# Side chains at the interface of a minibinder and a TPM domain-containing protein

The target is a bacterial TPM domain-containing protein.

Target sequence: MANRSSVPRKFFSRDEQQRIVAAIHAAEQRTSGEIRFHVERDVPKGEPSGGDPYLRARELFGRMGMHATGERNGVLVYLAVRARRFAIVGDEELHRRVGDGFWQDVAALMAARFAADDFAGGIEAGIARIGEKLREHFPHRDDDANELSDDISFGDQPTD

Starting minibinder: GEPRWEIYGLDGERARRHYARRLAELRARLAEAEGADREEVERKIREAEEAMQLLDLDLFVVVGEWPER

The predicted pose of the binder on its target:
Amino acid sequence: MANRSSVPRKFFSRDEQQRIVAAIHAAEQRTSGEIRFHVERDVPKGEPSGGDPYLRARELFGRMGMHATGERNGVLVYLAVRARRFAIVGDEELHRRVGDGFWQDVAALMAARFAADDFAGGIEAGIARIGEKLREHFPHRDDDANELSDDISFGDQPTD
Amino acid sequence: GEPRWEIYGLDGERARRHYARRLAELRARLAEAEGADREEVERKIREAEEAMQLLDLDLFVVVGEWPER
């Protein structure tokens, strides 16, 4: 049981980061959907989100332009590692296709893995489940090699 | 402890009410602010207004947590 850093870029080992990036890439194969993963230490207490992970995740989704896919099928997975909070944001068209139960199932799977200290496994499993639904409902992307934004997004770090 | 999560649905109305309330608070502070404090309050207003613009998105959100081990 390794003690994990709360510094976002150090929370996951290099191998774990590579696994997560590979999972995002695999999930986005043969679909027009986009998945992003954002990690930060705490939910920022300042404006605009005021420490609320719901508001923060919505804000990040919008700032990343994830609604601009044209098909409204983007997904953001959000993790605040020291605050021990996470969020899943699904755009309206994907949600319309998969329904409330799907998101509850993904949240349950991820939360159970996080409680067991299997953070990378939880993220990988959640992303894989989302990818299955993206391929089912938004299949046949002409360009599978577009994932310039598959990298993990990290929140700002304290300098000192 | 046990992991938990909460469904927020597609409707951004909760977020809209939050930012509207916060903007009203910031605007009241602005009426009394001077100098550097005024600039800080103005910046916070702009950030909240930008976030509020993003609330027109119909996004489904689940928020969860897990216990400390």
């Amino acid at each position: 049981m390794a003690n994990r850093s709360s510094v976002p870029r150090k929370f996951f080992s290099r191998d774990e980061q590579q696994r997560i990036v590979a999972a995002i890439h695999a999930a986005e194969q043969r679909t027009s959907g986009e998945i992003r993963f954002h990690v930060e230490r705490d939910v920022p207490k300042g404006e605009p989100s005021g420490g609320d992970p719901y508001l923060r995740a919505r804000e990040l989704f919008g700032r990343m332009g994830m609604h601009a896919t044209g098909e409204r099928n983007g997904v953001l997975v959000y993790l605040a590692v020291r605050a021990r909070r996470f969020a899943i944001v699904g755009d309206e068209e994907l949600h319309r296709r998969v329904g409330d139960g799907f998101w509850q199932d993904v949240a349950a799977l991820m939360a159970a893995r996080f409680a067991a200290d299997d953070f990378a496994g939880g993220i990988e499993a959640g992303i894989a489940r989302i990818g299955e639904k993206l391929r089912e409902h938004f299949p046949h992307r002409d360009d599978d090699a577009n994932e310039l934004s598959d990298d993990i997004s990290f929140g700002d770090q304290p300098t000192d | 402890g046990e992991p938990r999560w909460e469904i927020y649905g597609l409707d951004g109305e909760r977020a809209r009410r939050h930012y509207a309330r916060r903007l009203a608070e910031l605007r009241a502070r602005l009426a009394e602010a001077e100098g550097a404090d005024r600039e800080e309050v103005e910046r916070k207003i702009r950030e909240a207004e930008e976030a509020m613009q993003l609330l027109d998105l119909d996004l489904f959100v689940v928020v969860g947590e897990w216990p400390e081990r």

Every structure and binding effect here is computed, not measured.

## 1. V61R

Is binding gained or reduced with V61R?

Prediction: Reduced. On the binder's second strand, V61 rests against target Y54 and V89. Arginine keeps only the Y54 contact, and binder L10 loses target H95. A long, charged side chain probably suits this hydrophobic spot poorly. The starting sequence remains the working design.

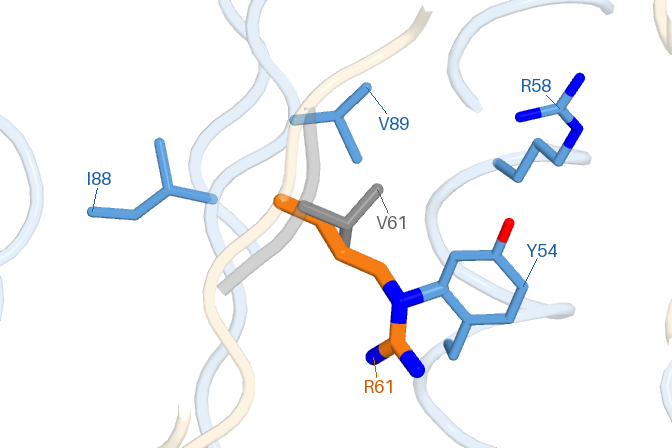
V61R beside target Y54, R58, I88 and V89, with the old side chain gray, the new one orange and target residues blue. Each close-up shows one of several predicted models, with close polar atoms joined by dashes; only those that persist from model to model count as bonds in the text.

## 2. W5I/L59P

Is the effect of W5I/L59P on affinity positive, negative, or null?

Prediction: Negative. On the first strand, isoleucine loses tryptophan's contact with target A111. On the second, proline gives up target R58 and D91, while neighbouring binder D58 loses its backbone hydrogen bond to target E92. Proline may distort the strand pairing, though either change could be responsible.

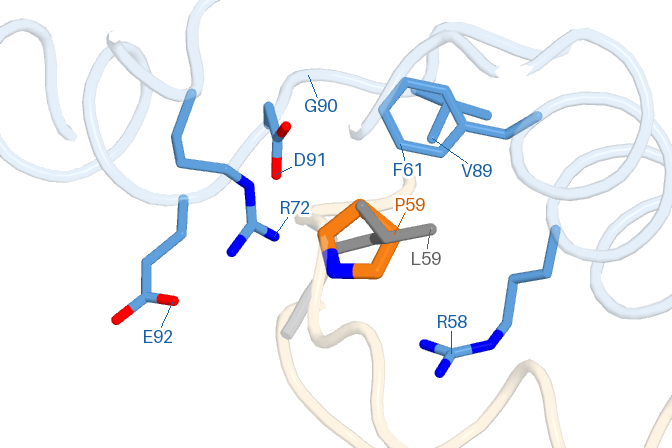
L59P among target R58, F61, V89, D91 and E92.

## 3. D58R/F60L

Does D58R/F60L make this a better or a worse binder?

Prediction: A far better binder. Binder loop residue D58 puts a negative charge near target E92, and arginine replaces that repulsion with a salt bridge. On the second strand, leucine gives up target D100 but still touches target H95 and W103. Both positions keep their backbone hydrogen bonds.

Relieving the repulsion is a plausible explanation, but neither change is tested alone. Both enter the working design.

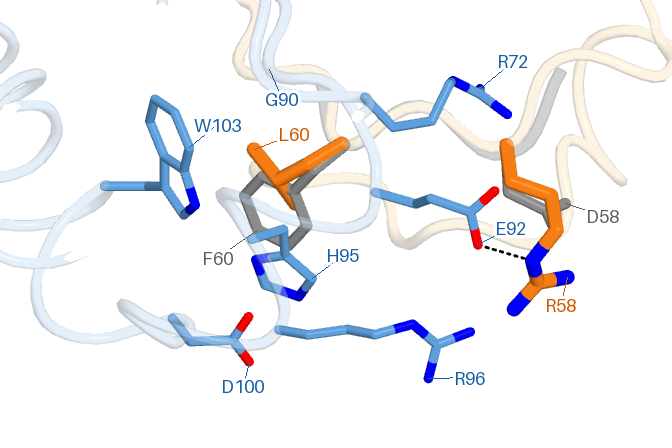
D58R and F60L with target E92, H95, R96, D100 and W103.

## 4. E65Q

Is E65Q affinity-enhancing, affinity-reducing, or affinity-neutral?

Prediction: Affinity-neutral. At the end of the binder's second strand, both glutamate and glutamine only graze target R84, R85 and F86. The working design already lacks the starting salt bridge to target R85, so the charge probably has little to contribute. Glutamate stays.

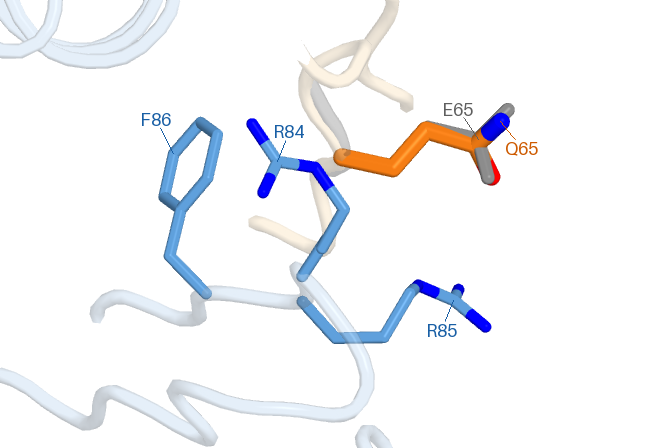
E65Q near target R84, R85 and F86.

## 5. E47L

Does E47L strengthen or weaken binding?

Prediction: It strengthens binding. Position 47 on the binder's second helix lies against a target loop residue that happens also to be E47. Leucine preserves the contact, so the likely benefit is removing one of two adjacent negative charges. E47L is carried forward.

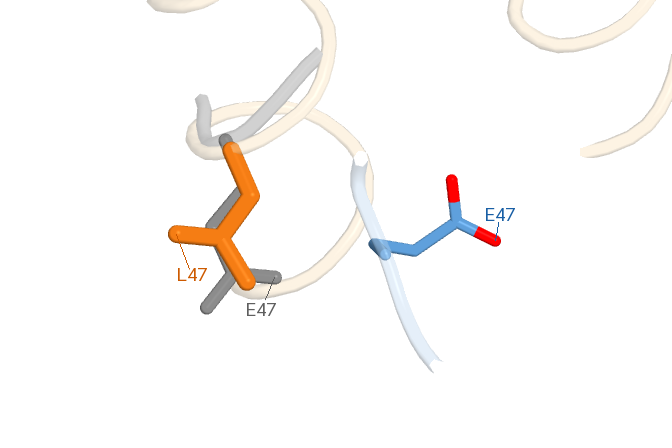
Binder change E47L beside target E47.

## 6. A48V

Does A48V have a positive, negative, or null effect on affinity?

Prediction: Positive. Also on the second helix, alanine scarcely reaches target E47 and P48. Valine is large enough to settle against target E47, which suggests that it fills a small gap. A48V joins the working design.

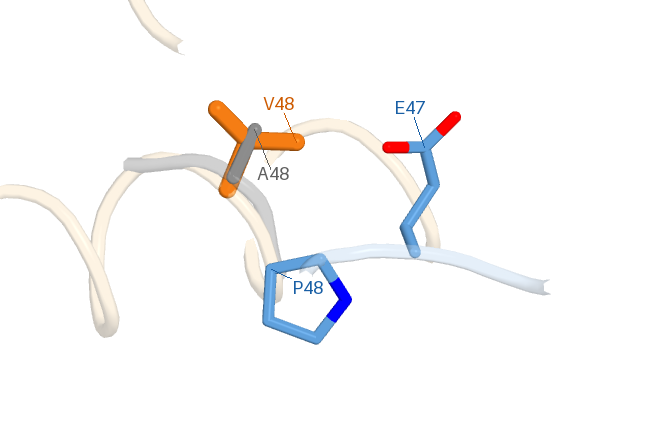
A48V next to target E47 and P48.

## 7. L59M

Is the binder better or worse with L59M?

Prediction: Neither; it stays comparable. Methionine retains leucine's contacts with target R58, F61 and V89, though not D91. Another flexible hydrophobic side chain seems able to do much the same job at this strand position. The working design keeps leucine.

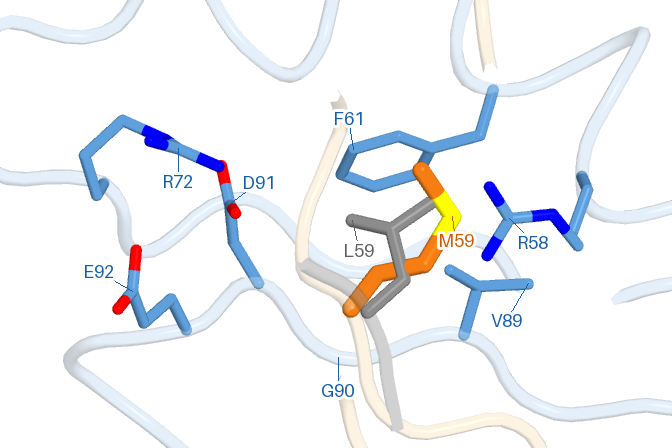
L59M among target R58, F61, V89 and D91.

## 8. R14W

Does R14W enhance affinity, reduce it, or leave it alone?

Prediction: It reduces affinity. From the first helix, binder R14 forms a salt bridge with target D52 and leans on target Y54. Tryptophan touches both, plus target L55, but makes no polar bond to the aspartate. The added packing apparently fails to cover that loss.

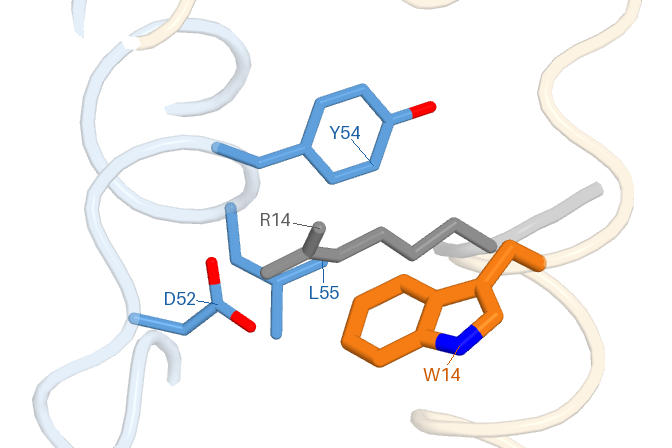
R14W with target D52, Y54 and L55.

## 9. L10F

Is binding gained or reduced with L10F?

Prediction: Neither; it is essentially unchanged. Either side chain at this binder loop position lies against target E92 and H95, so the ring finds no new partner. A hydrogen bond appears between binder H18 and the backbone of target P48, without evident benefit. Leucine stays.

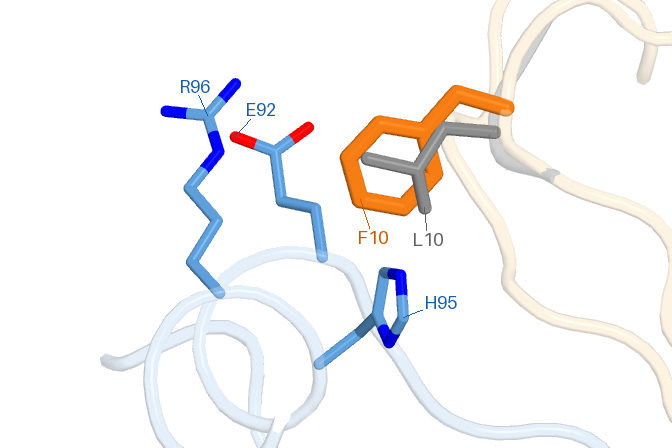
L10F beside target E92, H95 and R96.

## 10. G12S

Is the effect of G12S on affinity positive, negative, or null?

Prediction: Null. This binder loop residue only skims target Y54 and R58, whether it is glycine or serine. The small hydroxyl group probably sits too far out to matter, and the change is not kept.

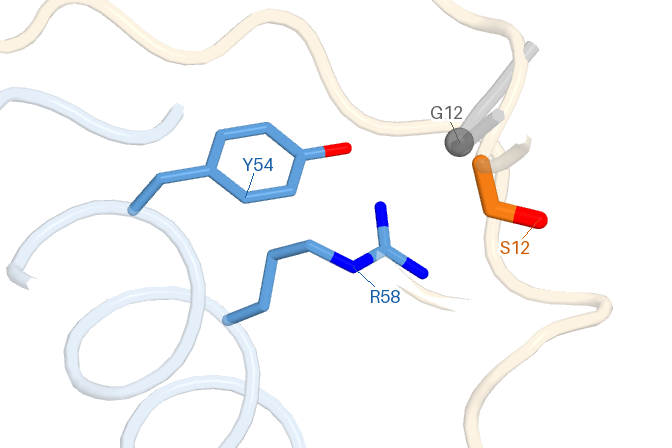
G12S near target Y54 and R58.

## 11. M52E/L59V

Does M52E/L59V give a better or a worse binder?

Prediction: Neither; it stays comparable. Position 52 on the second helix has no lasting target contact in either form. Valine at 59 maintains the contacts with target R58, F61, V89 and D91 and adds G90, again suggesting some freedom among aliphatic side chains. Neither change is adopted.

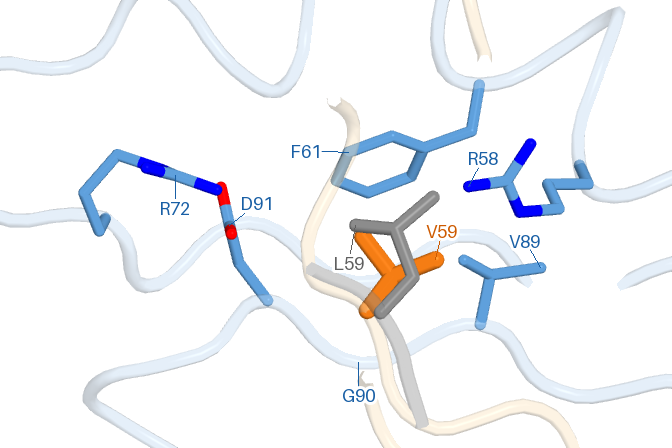
L59V among target R58, F61, V89, G90 and D91.

## 12. I7H/A15Y

Is I7H/A15Y affinity-enhancing, affinity-reducing, or affinity-neutral?

Prediction: Strongly affinity-reducing. On the first strand, histidine trades isoleucine's hydrophobic contact with target W103 for a hydrogen bond to target D100, and binder W5 loses its hydrogen bond to target Q104. On the first helix, tyrosine reaches target L55 as well as Y54, while binder R14 loses both target D52 and Y54.

Poorer strand packing and crowding by the tyrosine are both plausible causes, and this candidate cannot separate them.

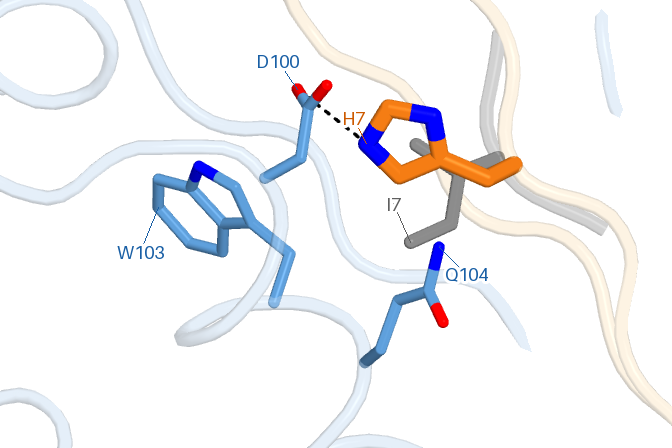
I7H with target D100, W103 and Q104.

## 13. L47F

Does L47F strengthen or weaken binding?

Prediction: Neither; binding is about the same. Phenylalanine meets target E47 from the second helix just as leucine does. This fits the idea that losing the binder's negative charge matters more than the shape of the replacement. Leucine is retained.

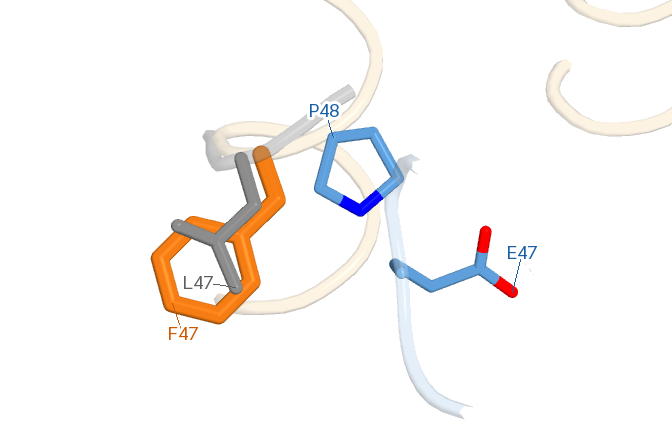
L47F beside target E47 and P48.

## 14. W5M/G12K

Does W5M/G12K have a positive, negative, or null effect on affinity?

Prediction: Negative. Binder W5 covers A107, A108 and A111 on a target helix and hydrogen-bonds to its Q104. Methionine loses that bond and A111, and nearby binder I7 slips off target W103 and Q104. Lysine at loop position 12 hardly meets the target. The missing tryptophan is therefore the likelier cause, though it is not isolated.

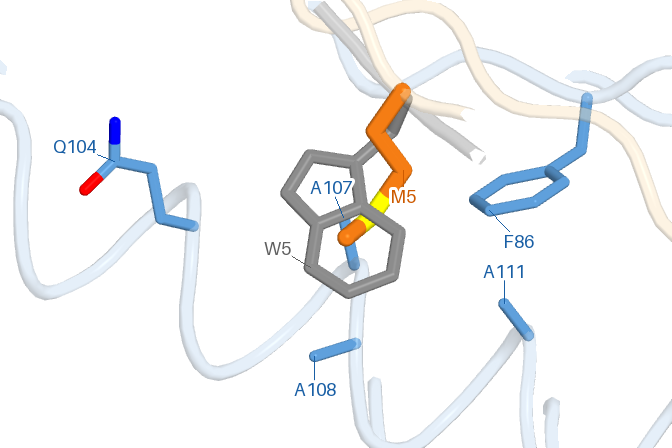
W5M against target Q104, A107, A108 and A111.

## 15. R14Y

Is the binder better or worse with R14Y?

Prediction: Neither; it stays comparable. Tyrosine touches target D52, Y54 and L55, as tryptophan does in candidate 8, but also hydrogen-bonds to D52. A polar bond to this aspartate thus seems to matter, even without a positive charge. The working design keeps arginine.

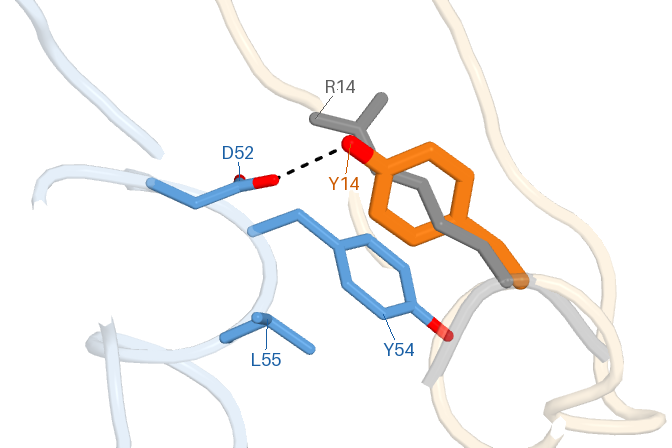
R14Y with target D52, Y54 and L55.

## 16. H18N/L59Y

Does H18N/L59Y enhance affinity, reduce it, or leave it alone?

Prediction: It reduces affinity. Asparagine on the first helix preserves the contact with target L55. Tyrosine keeps leucine's partners and adds target H67, but binder L57 loses its backbone hydrogen bond to target R58, and binder L54 loses target E59. The bulky ring may push this segment out of place, although H18N could also contribute.

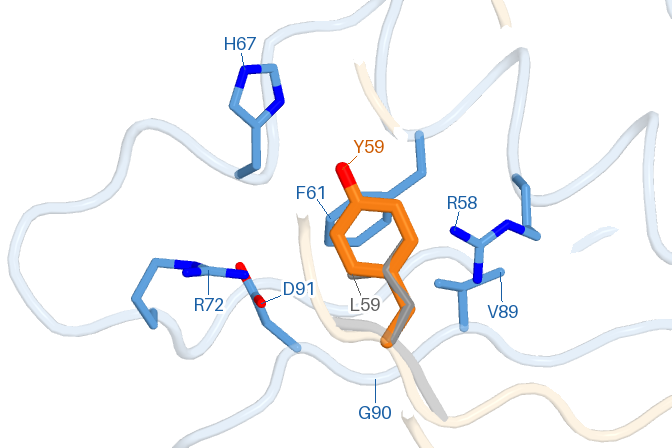
L59Y among target R58, F61, H67, V89 and D91.

## 17. E50A/R58M

Is binding gained or reduced with E50A/R58M?

Prediction: Neither; it is essentially unchanged. Position 50 on the second helix makes no consistent target contact either way. Methionine at 58 loses the salt bridge to target E92 but keeps the packing and backbone hydrogen bond.

Unless E50A compensates, the bridge appears dispensable, so candidate 3 may owe more to removing the aspartate, or to F60L. The working design is unchanged.

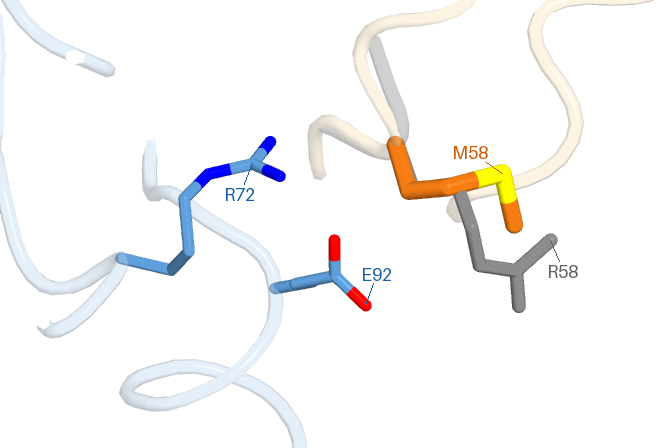
Binder change R58M near target R72 and E92.

## 18. L54Y

Is the effect of L54Y on affinity positive, negative, or null?

Prediction: Null. This second-helix position keeps its backbone hydrogen bond to target R58 and its contact with target G62, while swapping target E59 for R63. The trade looks even, and leucine stays.

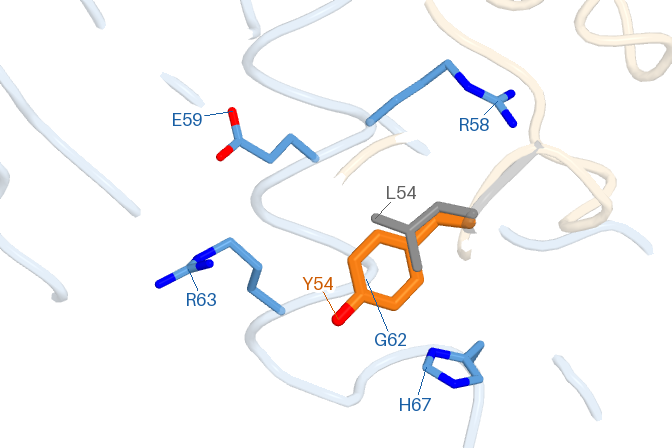
Binder change L54Y with target R58, E59, G62 and R63.

## What this target wants from a binder

The best design of the series carries E47L/A48V/D58R/F60L. It is predicted to bind far better than the start, and its interface is modelled with confidence.

Final sequence: GEPRWEIYGLDGERARRHYARRLAELRARLAEAEGADREEVERKIRLVEEAMQLLDLRLLVVVGEWPER

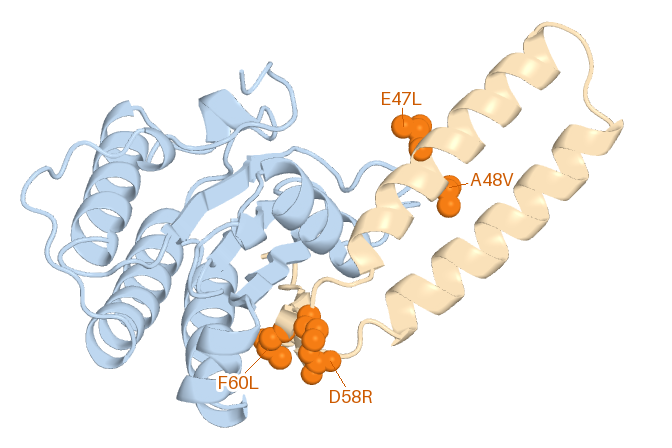
The final complex, with the target pale blue, the binder pale orange and side chains that differ from the start as orange spheres.

The predictions favor a binder that pairs with the target's strand, using backbone hydrogen bonds from binder positions 58, 60, 62 and 64 to target E92, G90, I88 and F86. Along it, they prefer modest hydrophobic side chains: leucine, methionine or valine at 59, leucine at 60 and valine at 61. Just beyond, binder W66 nestles among target L79, F86, F114 and F119, though no candidate varies it.

Around that strand, the models favor binder W5 and I7 against the target helix bearing W103, and arginine or tyrosine at 14 to bond with target D52. Facing target E47, they prefer a hydrophobic residue at binder position 47 and valine over alanine at 48.

The predictions argue against acidic side chains opposite target E47 and probably E92, and against arginine at binder position 61 or tryptophan at 14. Proline or tyrosine at 59, smaller replacements for W5, and I7H/A15Y also look unfavorable, although that evidence comes only from paired changes.